# Nanobody designs against the chromosome partitioning protein ParB

The target is ParB from an Anaerolineales bacterium: MQTFTNTTDGIKRIWDVEKLWEIAGQLPIKDVPLESISNLDEVSWFGAAPDENPTCRRVADHAKRIYEANFDHPVILSSAGWVMDGMHRVCKAYLLGWSTIKAVQFNLDPEPNEIIYSQE

Starting nanobody, numbered sequentially along its chain: QVQLQESGGGLVQAGGSLRLSCAASGSVLRMGRAGWYRQAPGKQRELLASILITGTTDYADSVKDRFTISRDNAKNTVYLQINSLKPEDTAVYYCNSLLPFGFRRVDNYWGQGTQVTVSS

Backbone model:
Amino acid sequence: MQTFTNTTDGIKRIWDVEKLWEIAGQLPIKDVPLESISNLDEVSWFGAAPDENPTCRRVADHAKRIYEANFDHPVILSSAGWVMDGMHRVCKAYLLGWSTIKAVQFNLDPEPNEIIYSQE
Amino acid sequence: QVQLQESGGGLVQAGGSLRLSCAASGSVLRMGRAGWYRQAPGKQRELLASILITGTTDYADSVKDRFTISRDNAKNTVYLQINSLKPEDTAVYYCNSLLPFGFRRVDNYWGQGTQVTVSS
């Protein structure tokens, strides 16, 4: 099961990507400038924990996914403009020198499918 | 430090038009969902219009025939064209935007407002 995860202030929020698409499939698809997608300039996929470090193998695995990505589906953006699905497609579009990518955006973000409160 | 800056207000005769602008400065962060509000003295702040990065718009019924929200994502700027102005439109006009911070944070930002005064 593919998920999108956001952890803020010790609260981990998890969305099921398949369910995101059920809602997002009704949204209009538009051309969005890559410069509007702040995730390109933010840390993604990696973190400070040992199992999140950007080792050469993990970087290579993401590079492979970028290389293999296709543009059959639009990127899903949250109301704030975060990429909820399609970050490898965004990276590929950047590498190809595109100025825009097809995206949909939520006006009101769907509720998480699961919320985990961590502090233990 | 990120600040939203409104401009384009002023004194105008009834029936006139103004174009309000809202730009984010002091950051590379791009505006997500953005909107325009107004507040007349002694009244609650009201939402007039909102716009997504994709260009999808929504309007309050009271203004949908006279006001047009737009955005230029390359300039990270949102606009409100306000036409056929009436003395009742006199208010301070505020822009508001969601701005993603860092990996996981989203804050709701307000400008300081721009005065619109419509004389009869």

Every structure here is modelled, and every statement about binding is a prediction drawn from the modelled interface, not a measurement.

## L29N and F101L

With L29N in CDR1 and F101L in CDR3, the model rates the nanobody more likely to bind, and this design becomes the current lead. Leu29 only grazes ParB Glu42, Phe101 only grazes ParB Trp82, and neither replacement makes a steady contact. The contacts do not explain the gain.

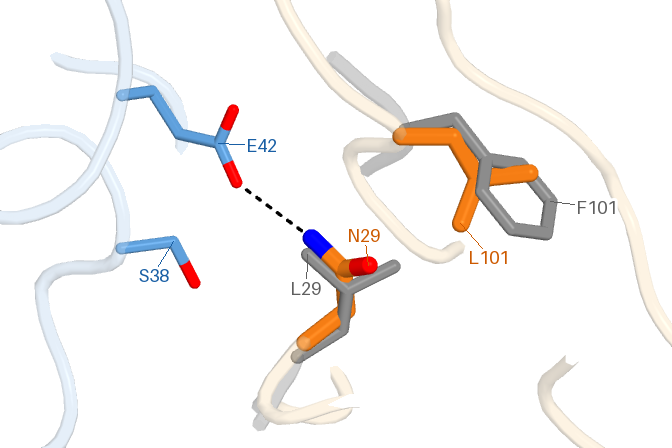
L29N and F101L near ParB Ser38 and Glu42, with old side chains gray, new ones orange and target residues blue. Here and below, any dashes link polar atoms that lie close in one sampled model; the text goes by what most predictions agree on, which may be fewer bonds.

## G32S and F103Y

Pairing G32S with F103Y makes predicted binding far less likely. In the lead, Gly32 lies lightly against the ParB loop Ser79–Gly81, and Phe103 rests on ParB Val43. Both substitutions add a hydroxyl that needs room and a partner, but the model cannot place the variant reliably, so the cause is unresolved.

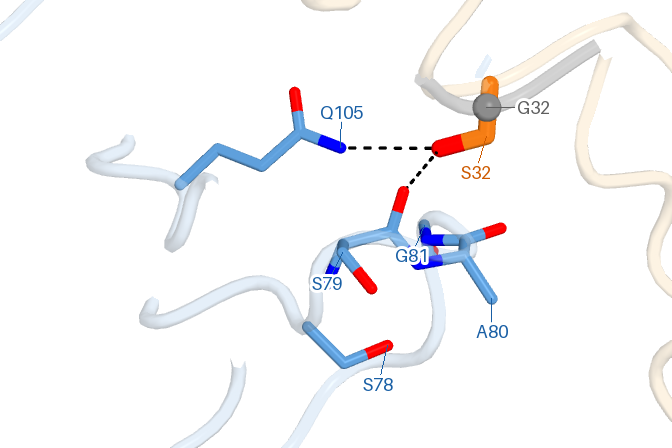
G32S beside ParB Ser78–Gly81 and Gln105.

## I53Y and T54Y

The CDR2 pair I53Y and T54Y is much less likely to bind, by the model, and has no dependable docked position. Ile53 of the lead packs against ParB Gln105 and hydrogen-bonds to it through the backbone, while Thr54 meets ParB Lys30. Two aromatic rings may be too bulky against these strands.

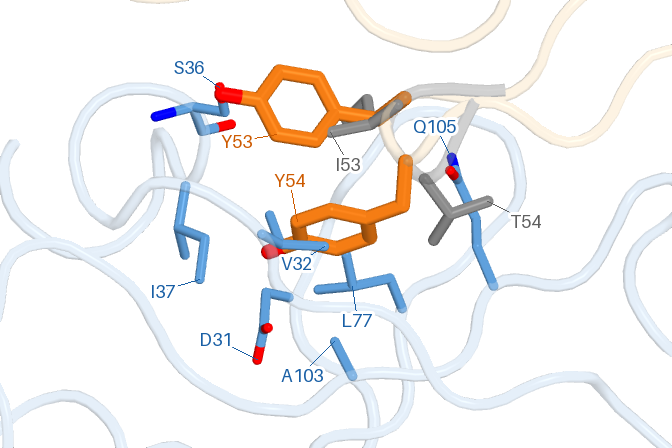
I53Y and T54Y laid onto the earlier pose, near ParB Val32, Ser36, Ala103 and Gln105.

## N29H, R33Y, G102R and F103N

Modelled chances of binding fall sharply with N29H, R33Y, G102R and F103N, and no clear complex emerges. Of the replaced residues, Arg33 in CDR1 does most: it pairs backbone to backbone with ParB Ser79, hydrogen-bonds to the backbone of ParB Asn107 and packs on both. A rigid tyrosine may not reproduce that reach, although any of the substitutions could contribute.

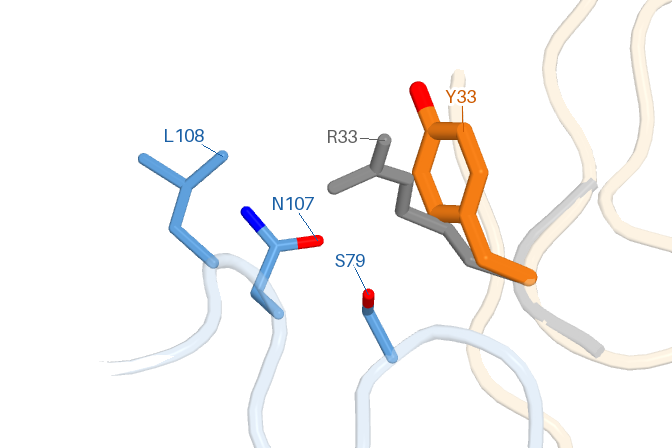
R33Y laid onto the earlier pose, with ParB Ser79, Asn107 and Leu108.

## L52Q and T56S

A design carrying L52Q and T56S in CDR2 is predicted to be far less likely to bind. Leu52 packs against ParB Gln105 and Asn107, whereas Thr56 merely brushes ParB Pro28 and Lys30. Losing leucine's nonpolar surface is the more plausible cause, though the variant's placement is too uncertain to check.

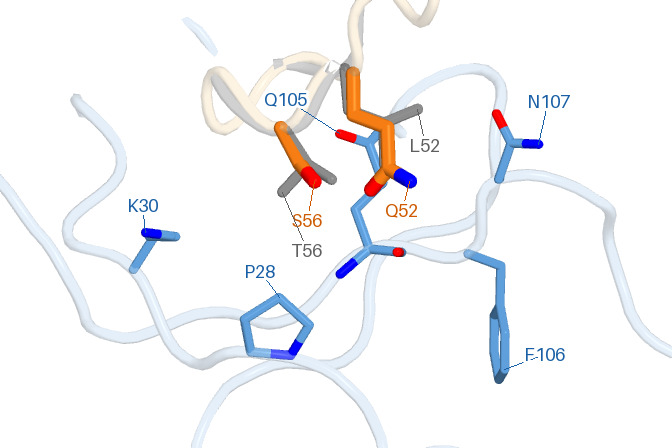
L52Q and T56S laid onto the earlier pose, near ParB Pro28, Lys30, Gln105 and Asn107.

## T54I

On its own, T54I leaves the nanobody less likely to bind in the model. Where threonine touches only ParB Lys30, isoleucine also reaches ParB Val32, Val104 and Gln105, with a backbone hydrogen bond to the last. In CDR3, Val106 gains ParB Trp82, but Phe103 leaves ParB Val43 and Arg104 loses its backbone bond to ParB Asn6. These distant losses may outweigh the local gain, and the lead keeps Thr54.

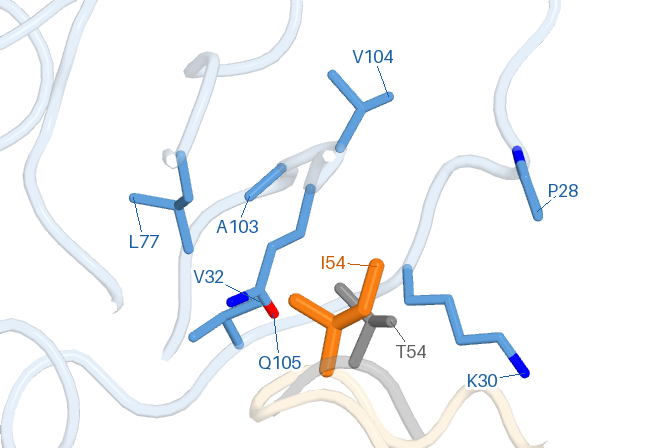
T54I among ParB Lys30, Val32, Val104 and Gln105.

## G32E, S50F, L98P and R104K

The model finds binding much less likely after G32E, S50F, L98P and R104K, and settles on no firm arrangement. Glutamate adds bulk and charge beside ParB Ser79–Gly81, and phenylalanine enlarges a residue that skims ParB Asn107. Proline replaces a leucine packed on ParB Ser79 and Ala80 and may distort CDR3. Lysine is a milder change, since Arg104 bonds to ParB Asn6 through its backbone. The effects cannot be separated.

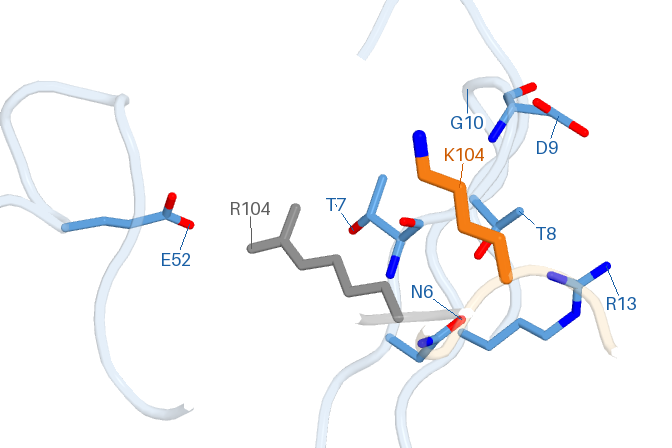
R104K laid onto the earlier pose, near ParB Asn6–Gly10.

## R30N, R33T, I53V and G102L

Together, R30N, R33T, I53V and G102L yield a design far less likely to bind, by the model, with no trustworthy pose. Shorter side chains replace Arg30, which reaches ParB Glu35 and Ser36, Arg33, which spans ParB Ser79 and Asn107, and Ile53, which lies on ParB Gln105. Several supports may be weakened at once, while leucine adds bulk near ParB Glu42 and Trp82.

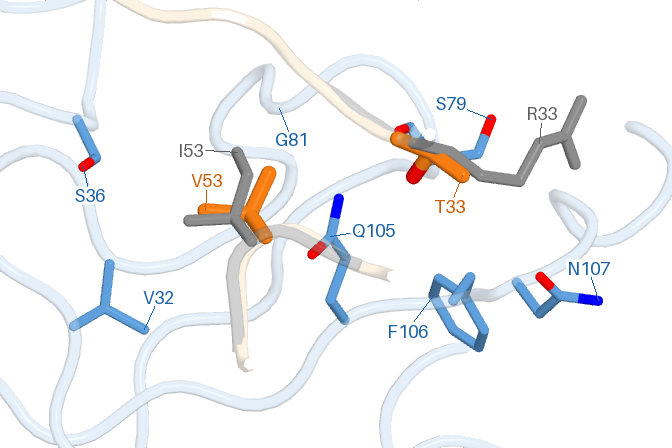
R33T and I53V laid onto the earlier pose, with ParB Val32, Ser79, Gln105 and Asn107.

## L52N, T56Q, G102V and R104Y

L52N, T56Q, G102V and R104Y greatly lower the predicted likelihood of binding, and the docking is again uncertain. As with L52Q, a polar amide replaces the leucine lying on ParB Gln105 and Asn107. That fits a need for nonpolar packing, but the other substitutions, including added bulk near ParB Glu42 and Trp82, could also matter.

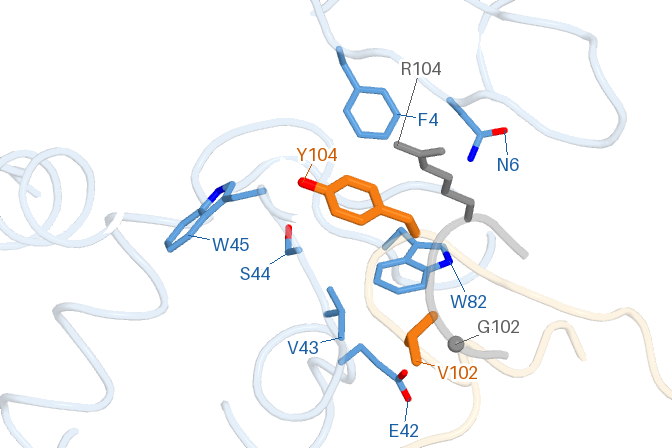
R104Y and G102V laid onto the earlier pose, near ParB Asn6, Glu42, Val43 and Trp82.

## R30E, L52Q, F103V and V106T

Binding is also far less likely, by the model, with R30E, L52Q, F103V and V106T. Glutamate puts a negative charge near ParB Glu35, valine shrinks the side chain facing ParB Val43, and threonine brings a hydroxyl to ParB Ala80. No reliable complex is available to inspect, but the recurring loss of the nanobody's Leu52 strengthens the suspicion that it matters.

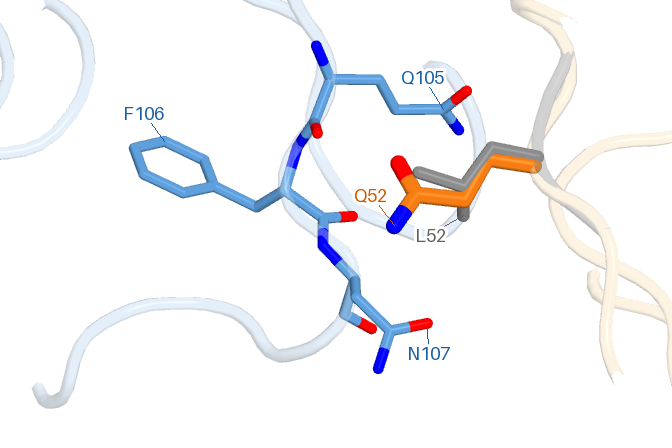
L52Q laid onto the earlier pose, beside ParB Gln105, Phe106 and Asn107.

## I53L, T54I, G102R and F103G

Combining I53L, T54I, G102R and F103G gives a design the model considers more likely to bind, and all four pass into the current lead. In CDR2, Leu53 retains the backbone bond to ParB Gln105, and Ile54 adds another while covering ParB Lys30, Val32 and Val104.

In CDR3, Arg102 only skims ParB Glu42, but Gly103 trades packing on ParB Val43 for a backbone bond to that glutamate. Arg104 gives up ParB Asn6 and packs on ParB Trp82, and Arg105 forms a salt bridge with ParB Asp9. In CDR1, Arg30 loses its bond to the ParB Glu35 backbone. Glycine's flexibility may let CDR3 settle in a way that accommodates Ile54, which is unfavorable alone, though no single substitution can be credited here.

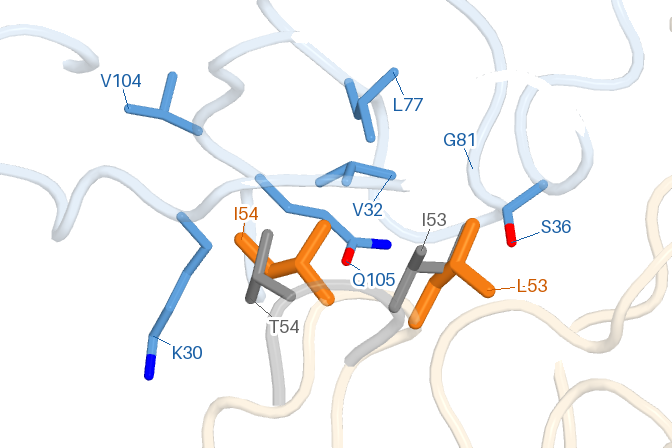
T54I and I53L with ParB Lys30, Val32, Ser36, Val104 and Gln105.

## G32S

Made singly in the current lead, G32S renders predicted binding less likely. Serine goes well beyond glycine's light touch, hydrogen-bonding to the ParB Ser79–Gly81 backbone and to ParB Gln105, and packing on ParB Ala80. The nanobody's Arg30 also gains a bond to ParB Ser36. These contacts do not explain the decline; crowding or a backbone shape that prefers glycine might, consistent with the earlier Ser32 and Glu32 designs.

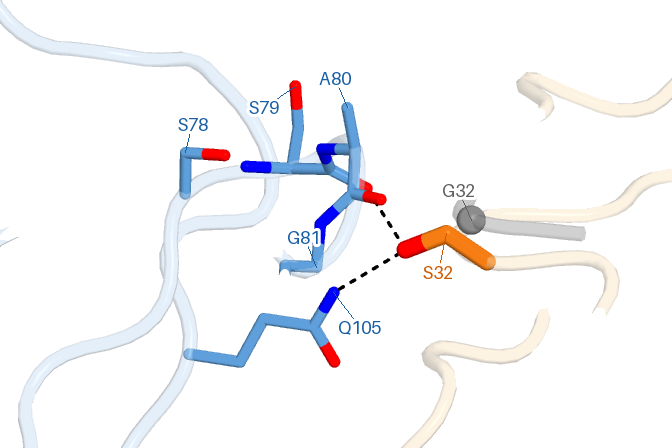
G32S with ParB Ser79, Ala80, Gly81 and Gln105.

## R30Y and R105N

R30Y with R105N is far less likely to bind, according to the model. Tyr30 packs on ParB Ser38 instead of Ser36. Arg105 packs on ParB Thr8, forms a salt bridge with ParB Asp9 and makes a backbone bond to ParB Trp82, whereas asparagine keeps only a faint touch on Thr8. The nanobody's Gly103 loses ParB Glu42, and its Arg104 shifts to ParB Thr5 and Asn6. This suggests that Arg105 helps hold CDR3 in place, although Tyr30 may share responsibility.

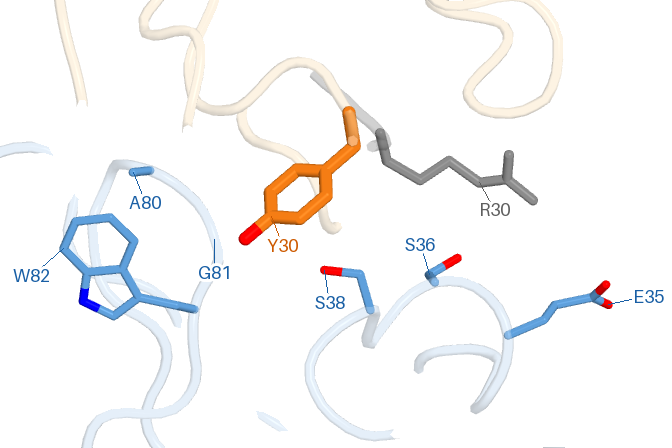
R30Y near ParB Glu35, Ser36 and Ser38.

## D107G

The CDR3 substitution D107G makes the nanobody more likely to bind, by the model, and joins the current lead. Neither aspartate nor glycine contacts ParB steadily, so the effect is presumably indirect. Glycine may relax the loop, or removing a negative charge may suit a surface bearing ParB Asp9 and Glu42.

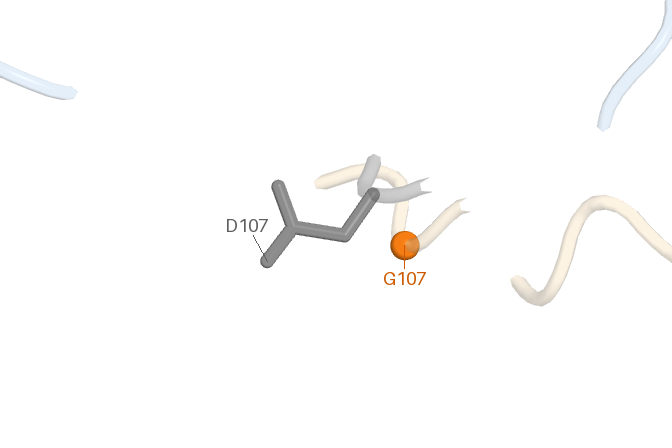
D107G, with no ParB residue close enough to be drawn.

## N29G and P100L

With N29G and P100L, the modelled likelihood of binding drops steeply, and no convincing pose remains. In the current lead, Asn29 now hydrogen-bonds to and packs on ParB Ser38, and Pro100 rests against ParB Trp82. Glycine removes the first side chain, and leucine gives up a ring that probably stiffens CDR3. Either loss could be responsible.

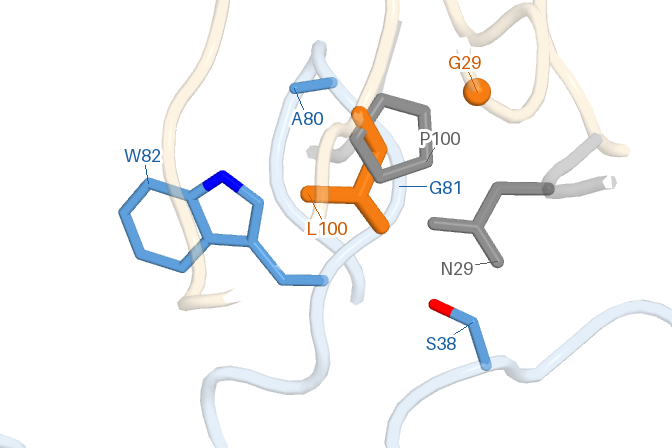
P100L and N29G near ParB Ser38, Ala80, Gly81 and Trp82.

## L53I

Restoring isoleucine through L53I leaves the design less likely to bind in the prediction, so leucine stays. Both residues make the backbone bond to ParB Gln105, but leucine packs on ParB Ser36, while isoleucine packs on Gln105 itself. The nanobody's Arg104 also loses contact with ParB Glu42. With the size unchanged, the position of the side-chain branch appears to matter beside Ile54.

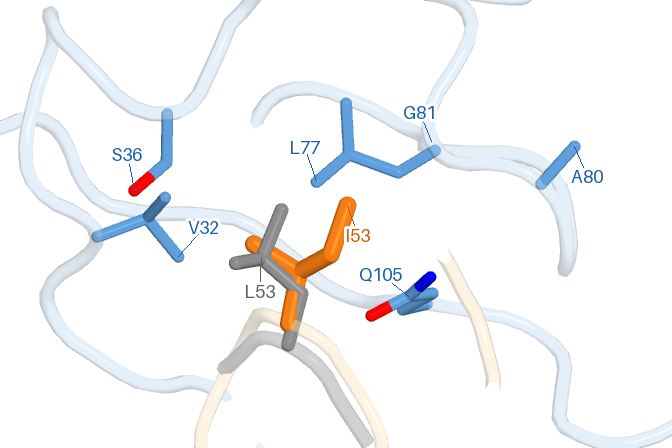
L53I among ParB Val32, Ser36, Leu77 and Gln105.

## The final design and what ParB favors

The best design carries L29N, I53L, T54I, F101L, G102R, F103G and D107G. It has a confidently modelled interface and is predicted to be far more likely to bind than the starting nanobody.

Final sequence: QVQLQESGGGLVQAGGSLRLSCAASGSVNRMGRAGWYRQAPGKQRELLASILLIGTTDYADSVKDRFTISRDNAKNTVYLQINSLKPEDTAVYYCNSLLPLRGRRVGNYWGQGTQVTVSS

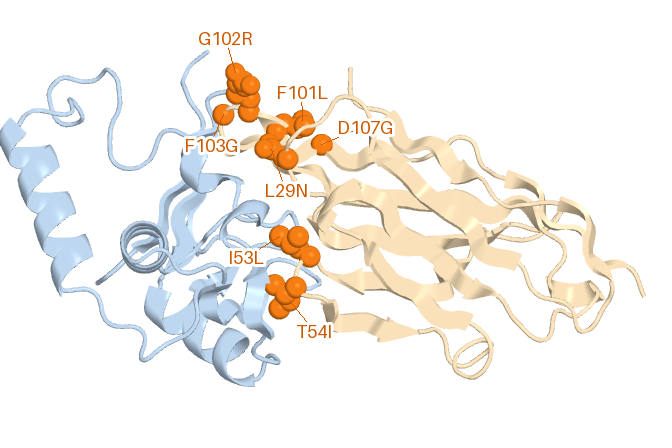
The whole final complex, with ParB pale blue, the nanobody pale orange and side chains that differ from the start as orange spheres.

In CDR1, the predictions favor polar side chains facing the ParB helix: Asn29 hydrogen-bonds to ParB Ser38, and Arg30 forms a salt bridge with ParB Glu35. Glycine suits position 32, and the long Arg33 links ParB Ser79 and Asn107.

In CDR2, they favor aliphatic side chains. Leu52 covers ParB Gln105 and Asn107, Leu53 meets ParB Ser36, and Ile54 lies across ParB Lys30, Val32 and Ala103–Gln105. Positions 53 and 54 both make backbone bonds to ParB Gln105, but Ile54 is favored only alongside Leu53 and the altered CDR3.

In CDR3, nonpolar Leu98, Pro100 and Val106 cover ParB Ser79, Ala80 and Trp82. Gly103 offers its backbone to ParB Glu42, Arg104 packs on ParB Glu42 and Trp82, and Arg105 meets ParB Thr8 and Trp82. Glycine is preferred to aspartate at position 107, away from the contact surface.

The predictions disfavor serine at nanobody position 32 and, in the final setting, isoleucine at 53. On weaker evidence from combined substitutions, they also argue against amides at 52, paired aromatics at 53 and 54, and replacing Pro100 or the arginines at 30, 33 and 105. Extra local contacts alone do not make a design more likely to bind in the model.